Designing a minibinder against an SprT-like protein

The target, an SprT-like domain-containing protein from Eubacteriales: MFTFKSPANQKNIWKLCFRDRDEMNRIYYENRPIDEDTRLHGITEYITQTVYIDKDLDGFPLGKALRHELTHVYLWETGQQGRMMDEEEQCDFMSIASPIIAKCADDILLRLKEGWYKKR

The starting design, a 63-residue minibinder: NSEKMIRVTVYFDGTPVVKDVPKSEVYKTIEEYKKEAKEKGLELISIALNPERGVTLNFEKEV

This is the structural model for those sequences.
């Protein structure tokens, strides 16, 4: 099981799971009929503190999806989910939050690479 | 005991729409947005789920 510290609060531990597309759809749809055309790159479940990422993503798409989901985590935990930002607020947000989110994503990517070596 | 309202935030190719709905209507609302997005050529690529506090959907063009 892979865990990471929330970018918004390092005392909050989140889980990271890689799932194929069918598994991603089962997670979202649960007992509801599945729309087989659904192609989720990521799912953030706040209640369980779990981020699911499509396991077939690699390179830039993987980094993009990871930063995207970590931004959801950041916004949830700082109380900013759904916040409408004007241009100056967007600039301030990006100035403060983007380095924090990006570092969290980059640390995760490095640990995933290290985990690959350690699995041997 | 009035039913709890859940905020559904939807990004249509980066454009946000926000709607507060009863908790029992959250998944119905999501499916309606999926249908609307499909008509616009958008795919659901990310979802952030808290059925107690709020849900965020991201739709982007496939490709």

The site centres on a target strand, G42 to E45. Around it lie helices bearing Y28, Y46, I47, H68, E69, H72 and W76, and loops bearing charged residues such as E30, R32 and R39. The binder pairs its third strand with the target strand through backbone hydrogen bonds, while its helix faces the target's Y28 and Y29. All structures and binding effects here come from computation, not experiment.

1. What happens with K34R and A48N? In the binder's helix, K34 hydrogen-bonds to the target's Y29 and T38 and forms a salt bridge with D35, while A48, on the third strand, rests against the target's H72. The pair is expected to hurt badly, and the variant has no reliable pose. Both side chains grow, so crowding is possible, but neither swap can be singled out.

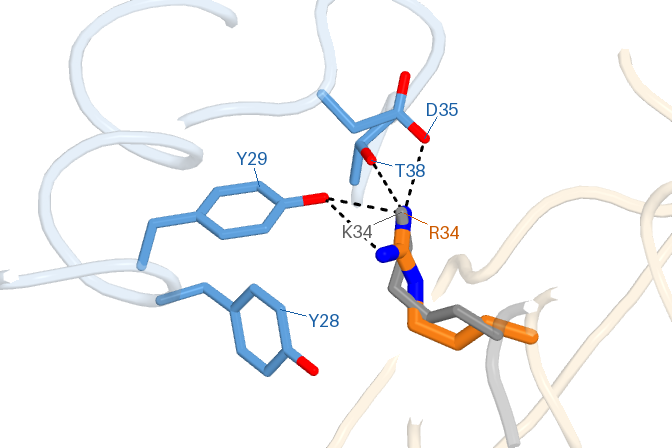
K34R near the target's Y29, D35 and T38, with the old side chain gray, the new one orange and target residues blue. These views use one predicted model apiece and draw its polar contacts as dashes; the text counts only contacts that most of the models share.

2. What if K34E comes with P51L? The binder's K34 pairs with the target's D35, and its loop residue P51 just grazes the target's I47. This variant is expected to hurt, and its placement is uncertain. Glutamate may repel D35, and losing proline may loosen the loop.

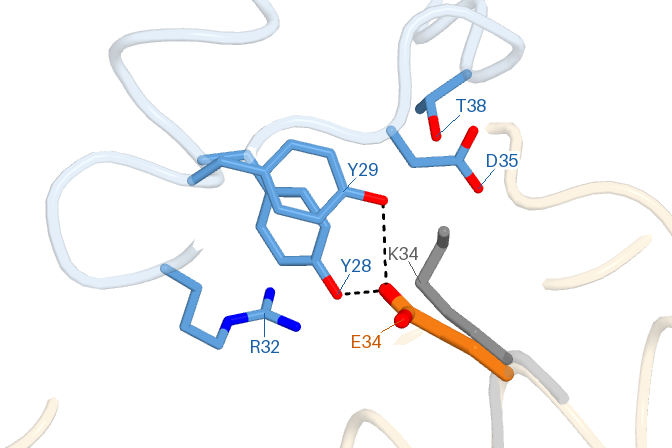
K34E near the target's Y29, R32, D35 and T38.

3. How do E43K and I45Q fare on the third strand? The binder's E43 only brushes the target's D37, while I45 makes backbone hydrogen bonds with the target's H41 and G42. The swaps are expected to hurt, leaving no dependable pose. Glutamine favors strands less than isoleucine does, which could weaken the pairing, though E43K may contribute.

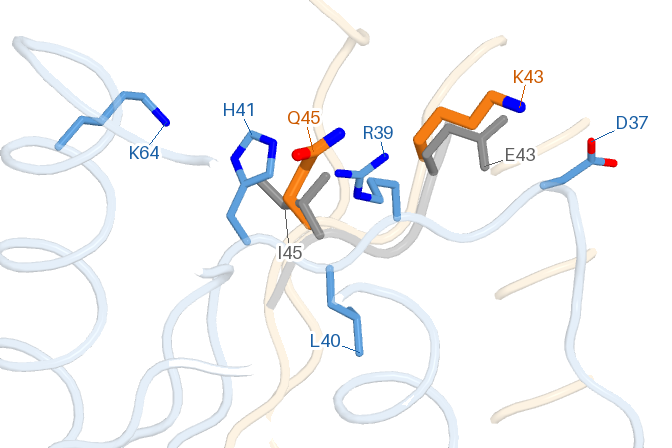
I45Q and E43K near the target's D37, R39, L40 and H41.

4. What about E52Y and G54I, around the turn into the fourth strand? The binder's E52 lightly touches the target's I47, and G54 lightly touches the target's Q81. Together they are expected to hurt a great deal, and no clear pose emerges. Such faint contacts do not explain it, but glycine allows backbone angles that isoleucine resists, so the turn may suffer.

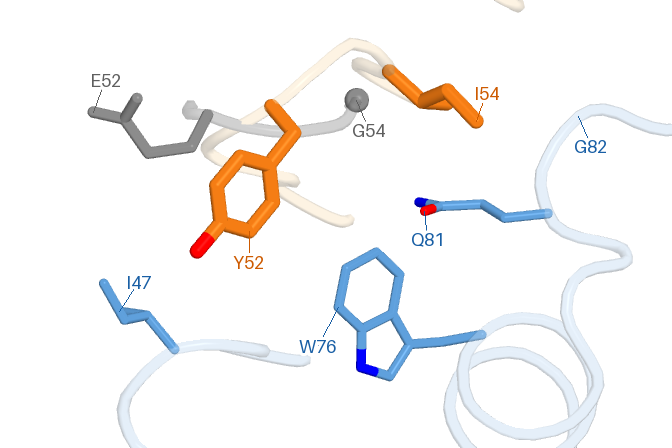
G54I and E52Y near the target's I47, W76 and Q81.

5. What do A48D and E62K do? The binder's A48 sits against the target's H72, and E62, near the chain's end, has no lasting contact. This pair is expected to hurt severely, with no trustworthy pose. Burying a charge where a methyl group fits is a plausible cause, although the swaps are not tested apart.

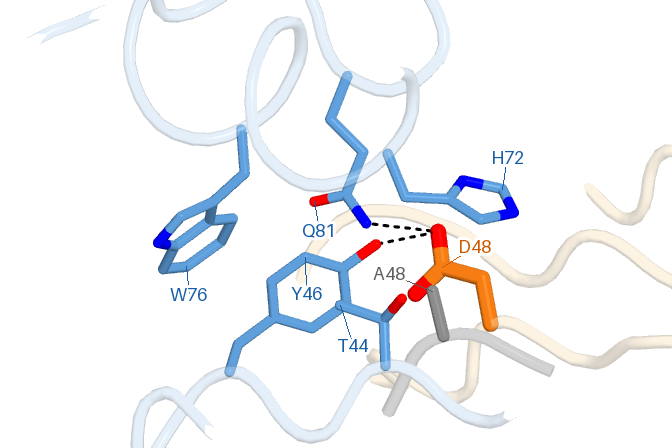
A48D near the target's T44, Y46 and H72.

6. What follows from S46H and L49R on the third strand? The binder's S46 hydrogen-bonds to the target's H68 and E69, while L49 offers only backbone bonds to the target's T44 and Y46. The pair is expected to help greatly, and both swaps carry forward. H46 keeps a hydrogen bond to E69 and packs against the target's A65, H68 and E69. R49 retains the backbone pairing, lies against the target's Y28 and E45, forms salt bridges with E30 and E45, and hydrogen-bonds to the backbone of I27 and Y28. A long, positive side chain seems to suit this acidic spot despite the target's nearby R32, though histidine may share the credit.

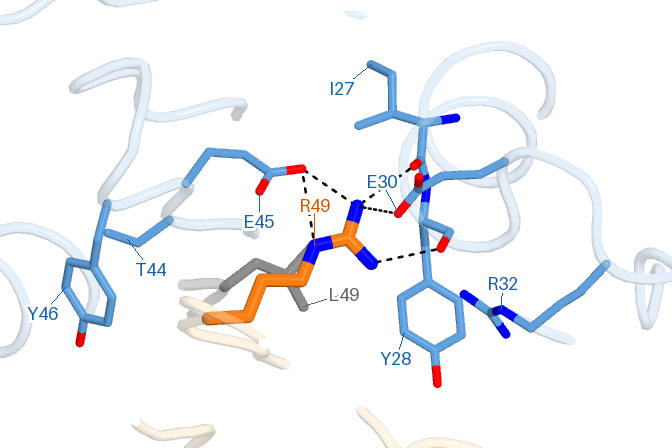
L49R near the target's I27, Y28, E30 and E45.

7. What comes of I47L with N50F? The binder's I47 nestles against the target's Y28, L40 and I43, and N50 against the target's Y46, I47 and W76. They are expected to hurt. L47 loses L40, and F50 loses the target's I47. In the binder's helix, Y27, E31 and K38 gain polar contacts while K34 loses its own. Shape probably matters here more than added hydrophobic surface.

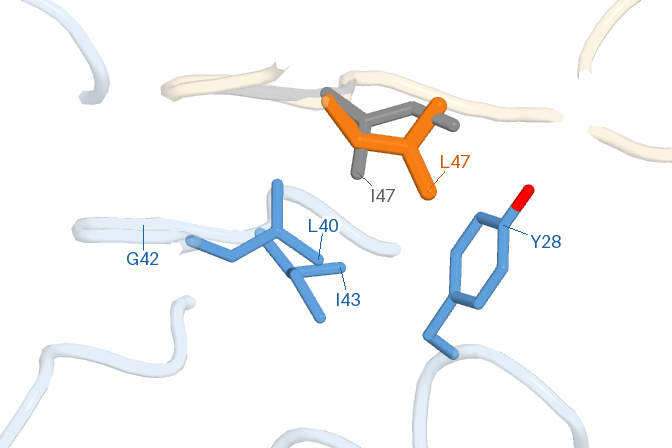
I47L near the target's Y28, L40 and I43.

8. How about Y27E with N50L? The binder's helix residue Y27 leans on the target's Y28 and R32, and N50 on the target's Y46, I47 and W76. The combination is expected to hurt sharply, and the variant finds no convincing pose. Losing the ring may cost packing, or position 50 may prefer a small polar residue.

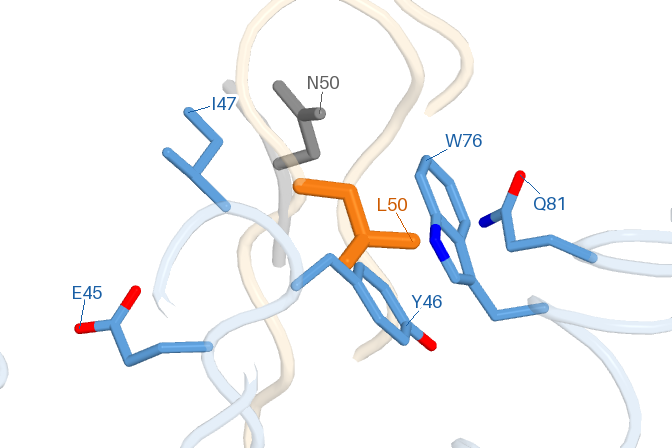
N50L, overlaid on the earlier design's pose, near the target's Y46, I47 and W76.

9. What is the effect of S2N and N50D? The binder's S2, in its opening loop, makes no persistent contact, while N50 meets the target's Y46, I47 and W76. This variant is expected to help and becomes the best design so far. N2 stays clear of the target and D50 keeps the same neighbors, so the contacts do not explain the gain.

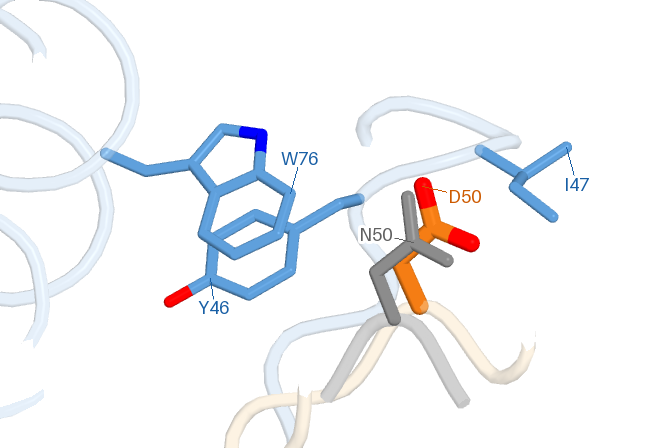
N50D near the target's Y46, I47 and W76.

10. Where do H46L and D50W lead? The binder's H46 packs against the target's A65, H68 and E69 and hydrogen-bonds to E69, while D50 touches the target's Y46, I47 and W76. They are expected to hurt heavily, and the pose becomes uncertain. Leucine cannot make that hydrogen bond, and tryptophan may be too bulky at position 50.

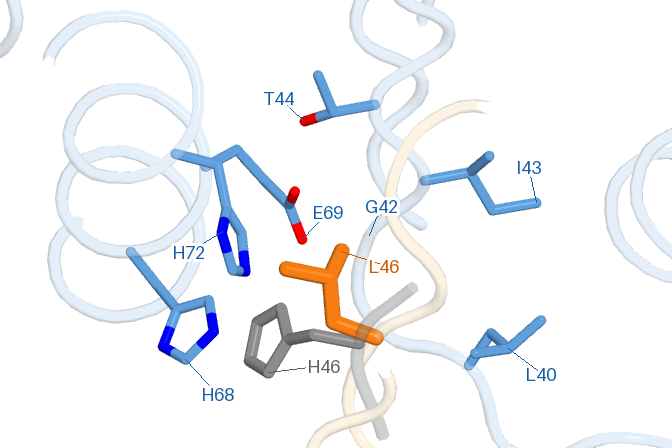
H46L, overlaid on the earlier design's pose, near the target's H68, E69 and H72.

11. What about Y27R and E43R? The binder's Y27 now hydrogen-bonds to the target's E30 and rests on R32, while E43 skims the target's R39. The pair is expected to make little difference and is not kept. R27 lies against R32, and R43 lies against R39 and hydrogen-bonds to the backbone of the target's T38 and R39. Each arginine sits beside a like charge, which may offset any gain.

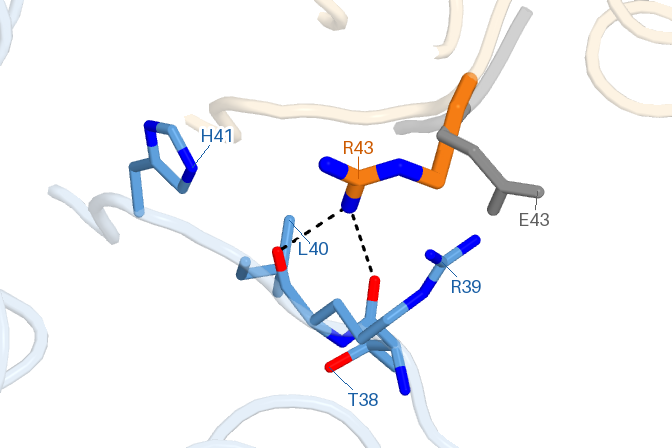
E43R near the target's T38 and R39.

12. What if Y27M, I47Q and R49M come together? The binder's Y27 contacts the target's E30 and R32, I47 fits against the target's Y28, L40 and I43, and R49 bridges to the target's E30 and E45. The trio is expected to hurt badly, with no reliable pose. A polar group in a hydrophobic patch and the loss of arginine's charge are both likely causes.

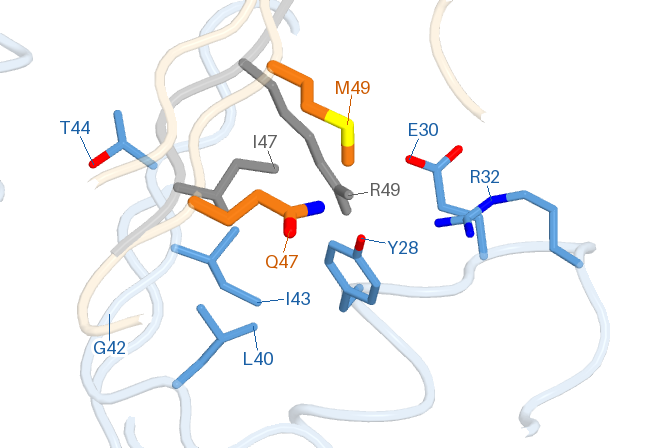
R49M and I47Q, overlaid on the earlier design's pose, near the target's Y28, E30, L40 and I43.

13. How do T9I, E31D and R53K fare? The binder's T9, on the first strand, grazes the target's G82. Its helix residue E31 hydrogen-bonds to the target's Y28 and pairs with R32 but lies near the negative D35, and its loop residue R53 rests on the target's W76. These swaps are expected to help greatly, and all carry forward. I9 packs against G82, K53 stays on W76, D31 has no steady contact, and the binder's E62 now touches the target's R39. Closer packing and relief from D35 might outweigh the lost bonds, but the contacts explain the gain only partly.

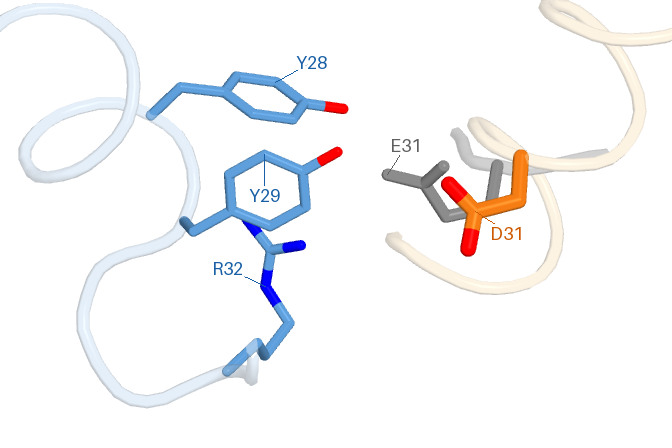
E31D near the target's Y28, Y29 and R32.

14. What happens with I45V, E60M and E62L? The binder's I45 pairs with the target's H41 and G42 and packs against H41. Its E60, on the fourth strand, forms a salt bridge with the target's K64, as E62 does with the target's R39. Little change is expected, so the best design so far stands. V45 preserves isoleucine's contacts, M60 hardly reaches K64, and L62 still leans on R39. These peripheral salt bridges appear dispensable.

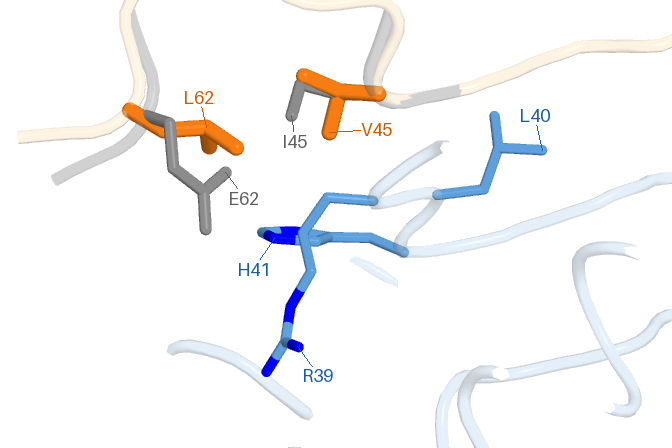
I45V and E62L near the target's R39, L40 and H41.

15. What do H46S, A48D and E62K do together? The binder's H46 contacts the target's A65, H68 and E69, A48 is tucked against the target's T44, Y46 and H72, and E62 pairs with the target's R39. They are expected to hurt severely, and no clear pose remains. The starting design docks with serine at 46, so suspicion falls mainly on the pair shared with variant 5: aspartate may be buried, and lysine may repel R39.

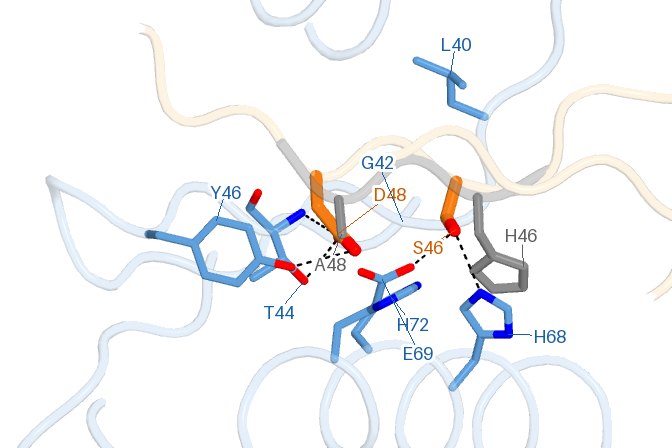
A48D and H46S near the target's T44, Y46, E69 and H72.

16. What about Y27D, L44E and R49Y? The binder's Y27 packs against the target's Y28 and R32, L44 on the third strand against the target's Y28 and L40, and R49 bridges to the target's E30 and E45. This set is expected to hurt a great deal. D27 and E44 both leave Y28, with E44 turning to the target's H41 and K64. Y49 still touches Y28 and hydrogen-bonds to E45 but forms no salt bridge. Lost packing and lost charge pairing probably both matter.

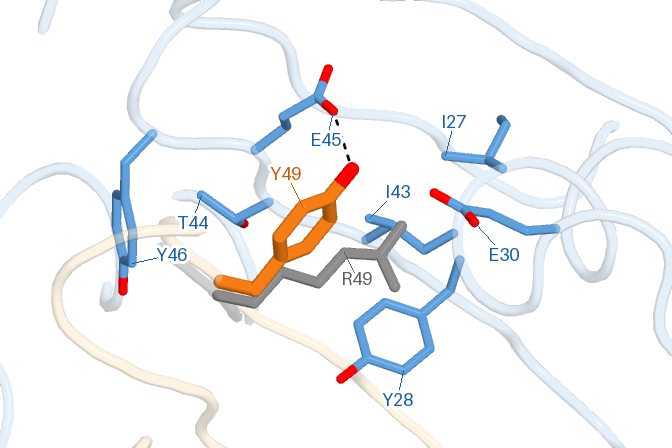
R49Y near the target's Y28, E30, I43 and E45.

17. How does I45F fare with I47A? Both binder residues pair with the target's backbone, I45 also touching the target's H41, and I47 its Y28, L40 and I43. The pair is expected to hurt heavily. F45 keeps the same contacts, while A47 holds its backbone bonds and Y28 but loses L40 and I43. An underfilled hydrophobic patch is the likeliest reason, though phenylalanine is not tested alone.

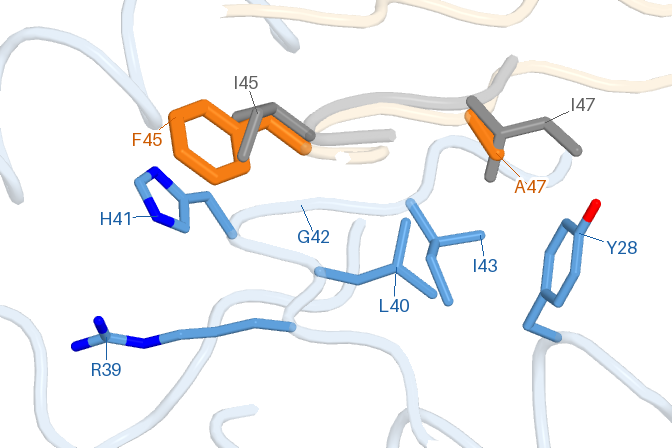
I47A and I45F near the target's Y28, L40, H41 and I43.

18. What follows from E60R and E62L? The binder's E60 and E62 form salt bridges with the target's K64 and R39, respectively. The swaps are expected to leave binding about the same and are not kept. R60 has no lasting contact, and L62 rests on R39. As in variant 14, these bridges seem to add little, perhaps because water competes for exposed charges.

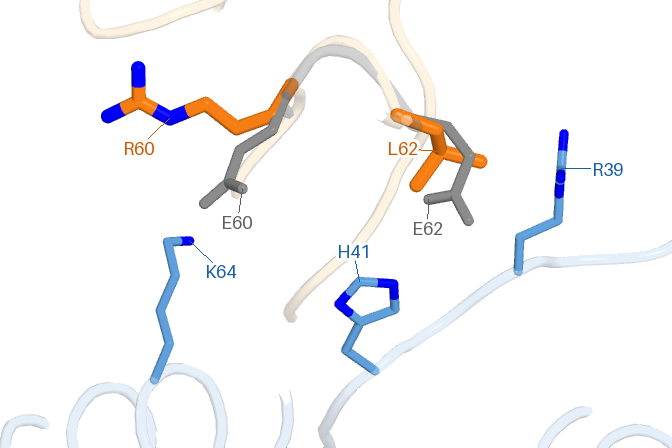
E62L and E60R near the target's R39, H41 and K64.

19. What comes of Y27M, I30H and R49D? In the binder's helix, Y27 lies against the target's Y28 and R32, and I30 just brushes Y28, while R49 on the strand pairs with the target's E30 and E45. The trio is expected to hurt sharply. M27 adds contact with the target's Y29, and H30 hydrogen-bonds to Y28 and Y29, but D49 keeps only its backbone bonds. Trading a positive charge for a negative one beside those glutamates probably outweighs the helix's gains.

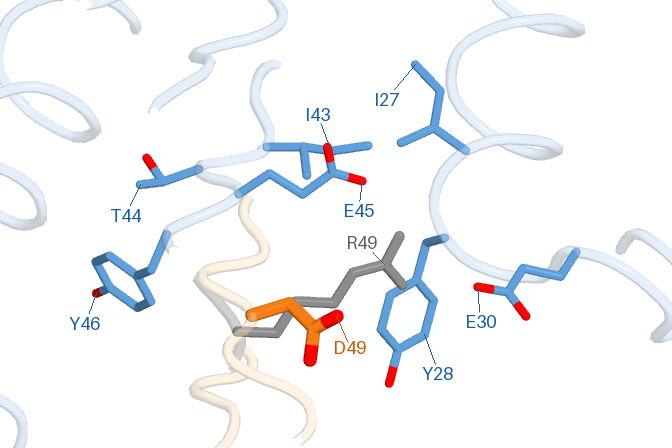
R49D near the target's Y28, E30 and E45.

The best design overall is variant 13, carrying S2N, T9I, E31D, S46H, L49R, N50D and R53K. It is predicted to bind far better than the start, with a confidently modelled interface.

Its sequence: NNEKMIRVIVYFDGTPVVKDVPKSEVYKTIDEYKKEAKEKGLELIHIARDPEKGVTLNFEKEV

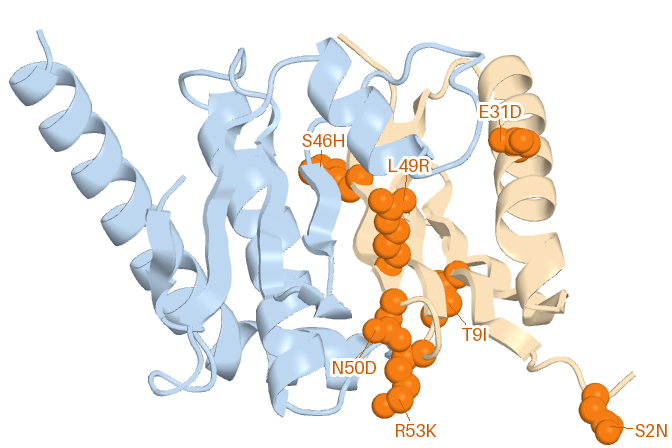
The final complex, with the target pale blue, the binder pale orange and side chains that differ from the start as orange spheres.

What does this target want from a binder? Since the swaps come in groups, preferences at single positions are inferences. The predictions favor a strand whose positions 45, 47 and 49 pair with the target's backbone between H41 and Y46. Along it, they favor leucine at 44 and isoleucine at 47 to cover the target's Y28 and L40, with isoleucine or valine at 45. They also favor histidine at 46 by the target's H68 and E69, a small alanine at 48 against H72, arginine at 49 for E30 and E45, and a compact polar residue such as aspartate at 50 beside W76.

Away from that strand, the favored design keeps binder Y27 and K34 near the target's Y28 and Y29, and places I9 on the target's G82, while positions 60 and 62 tolerate some change. The predictions argue against larger polar residues at 48, large hydrophobic ones at 50, shrinking or reshaping the side chain at 47, and removing the positive charge at 49.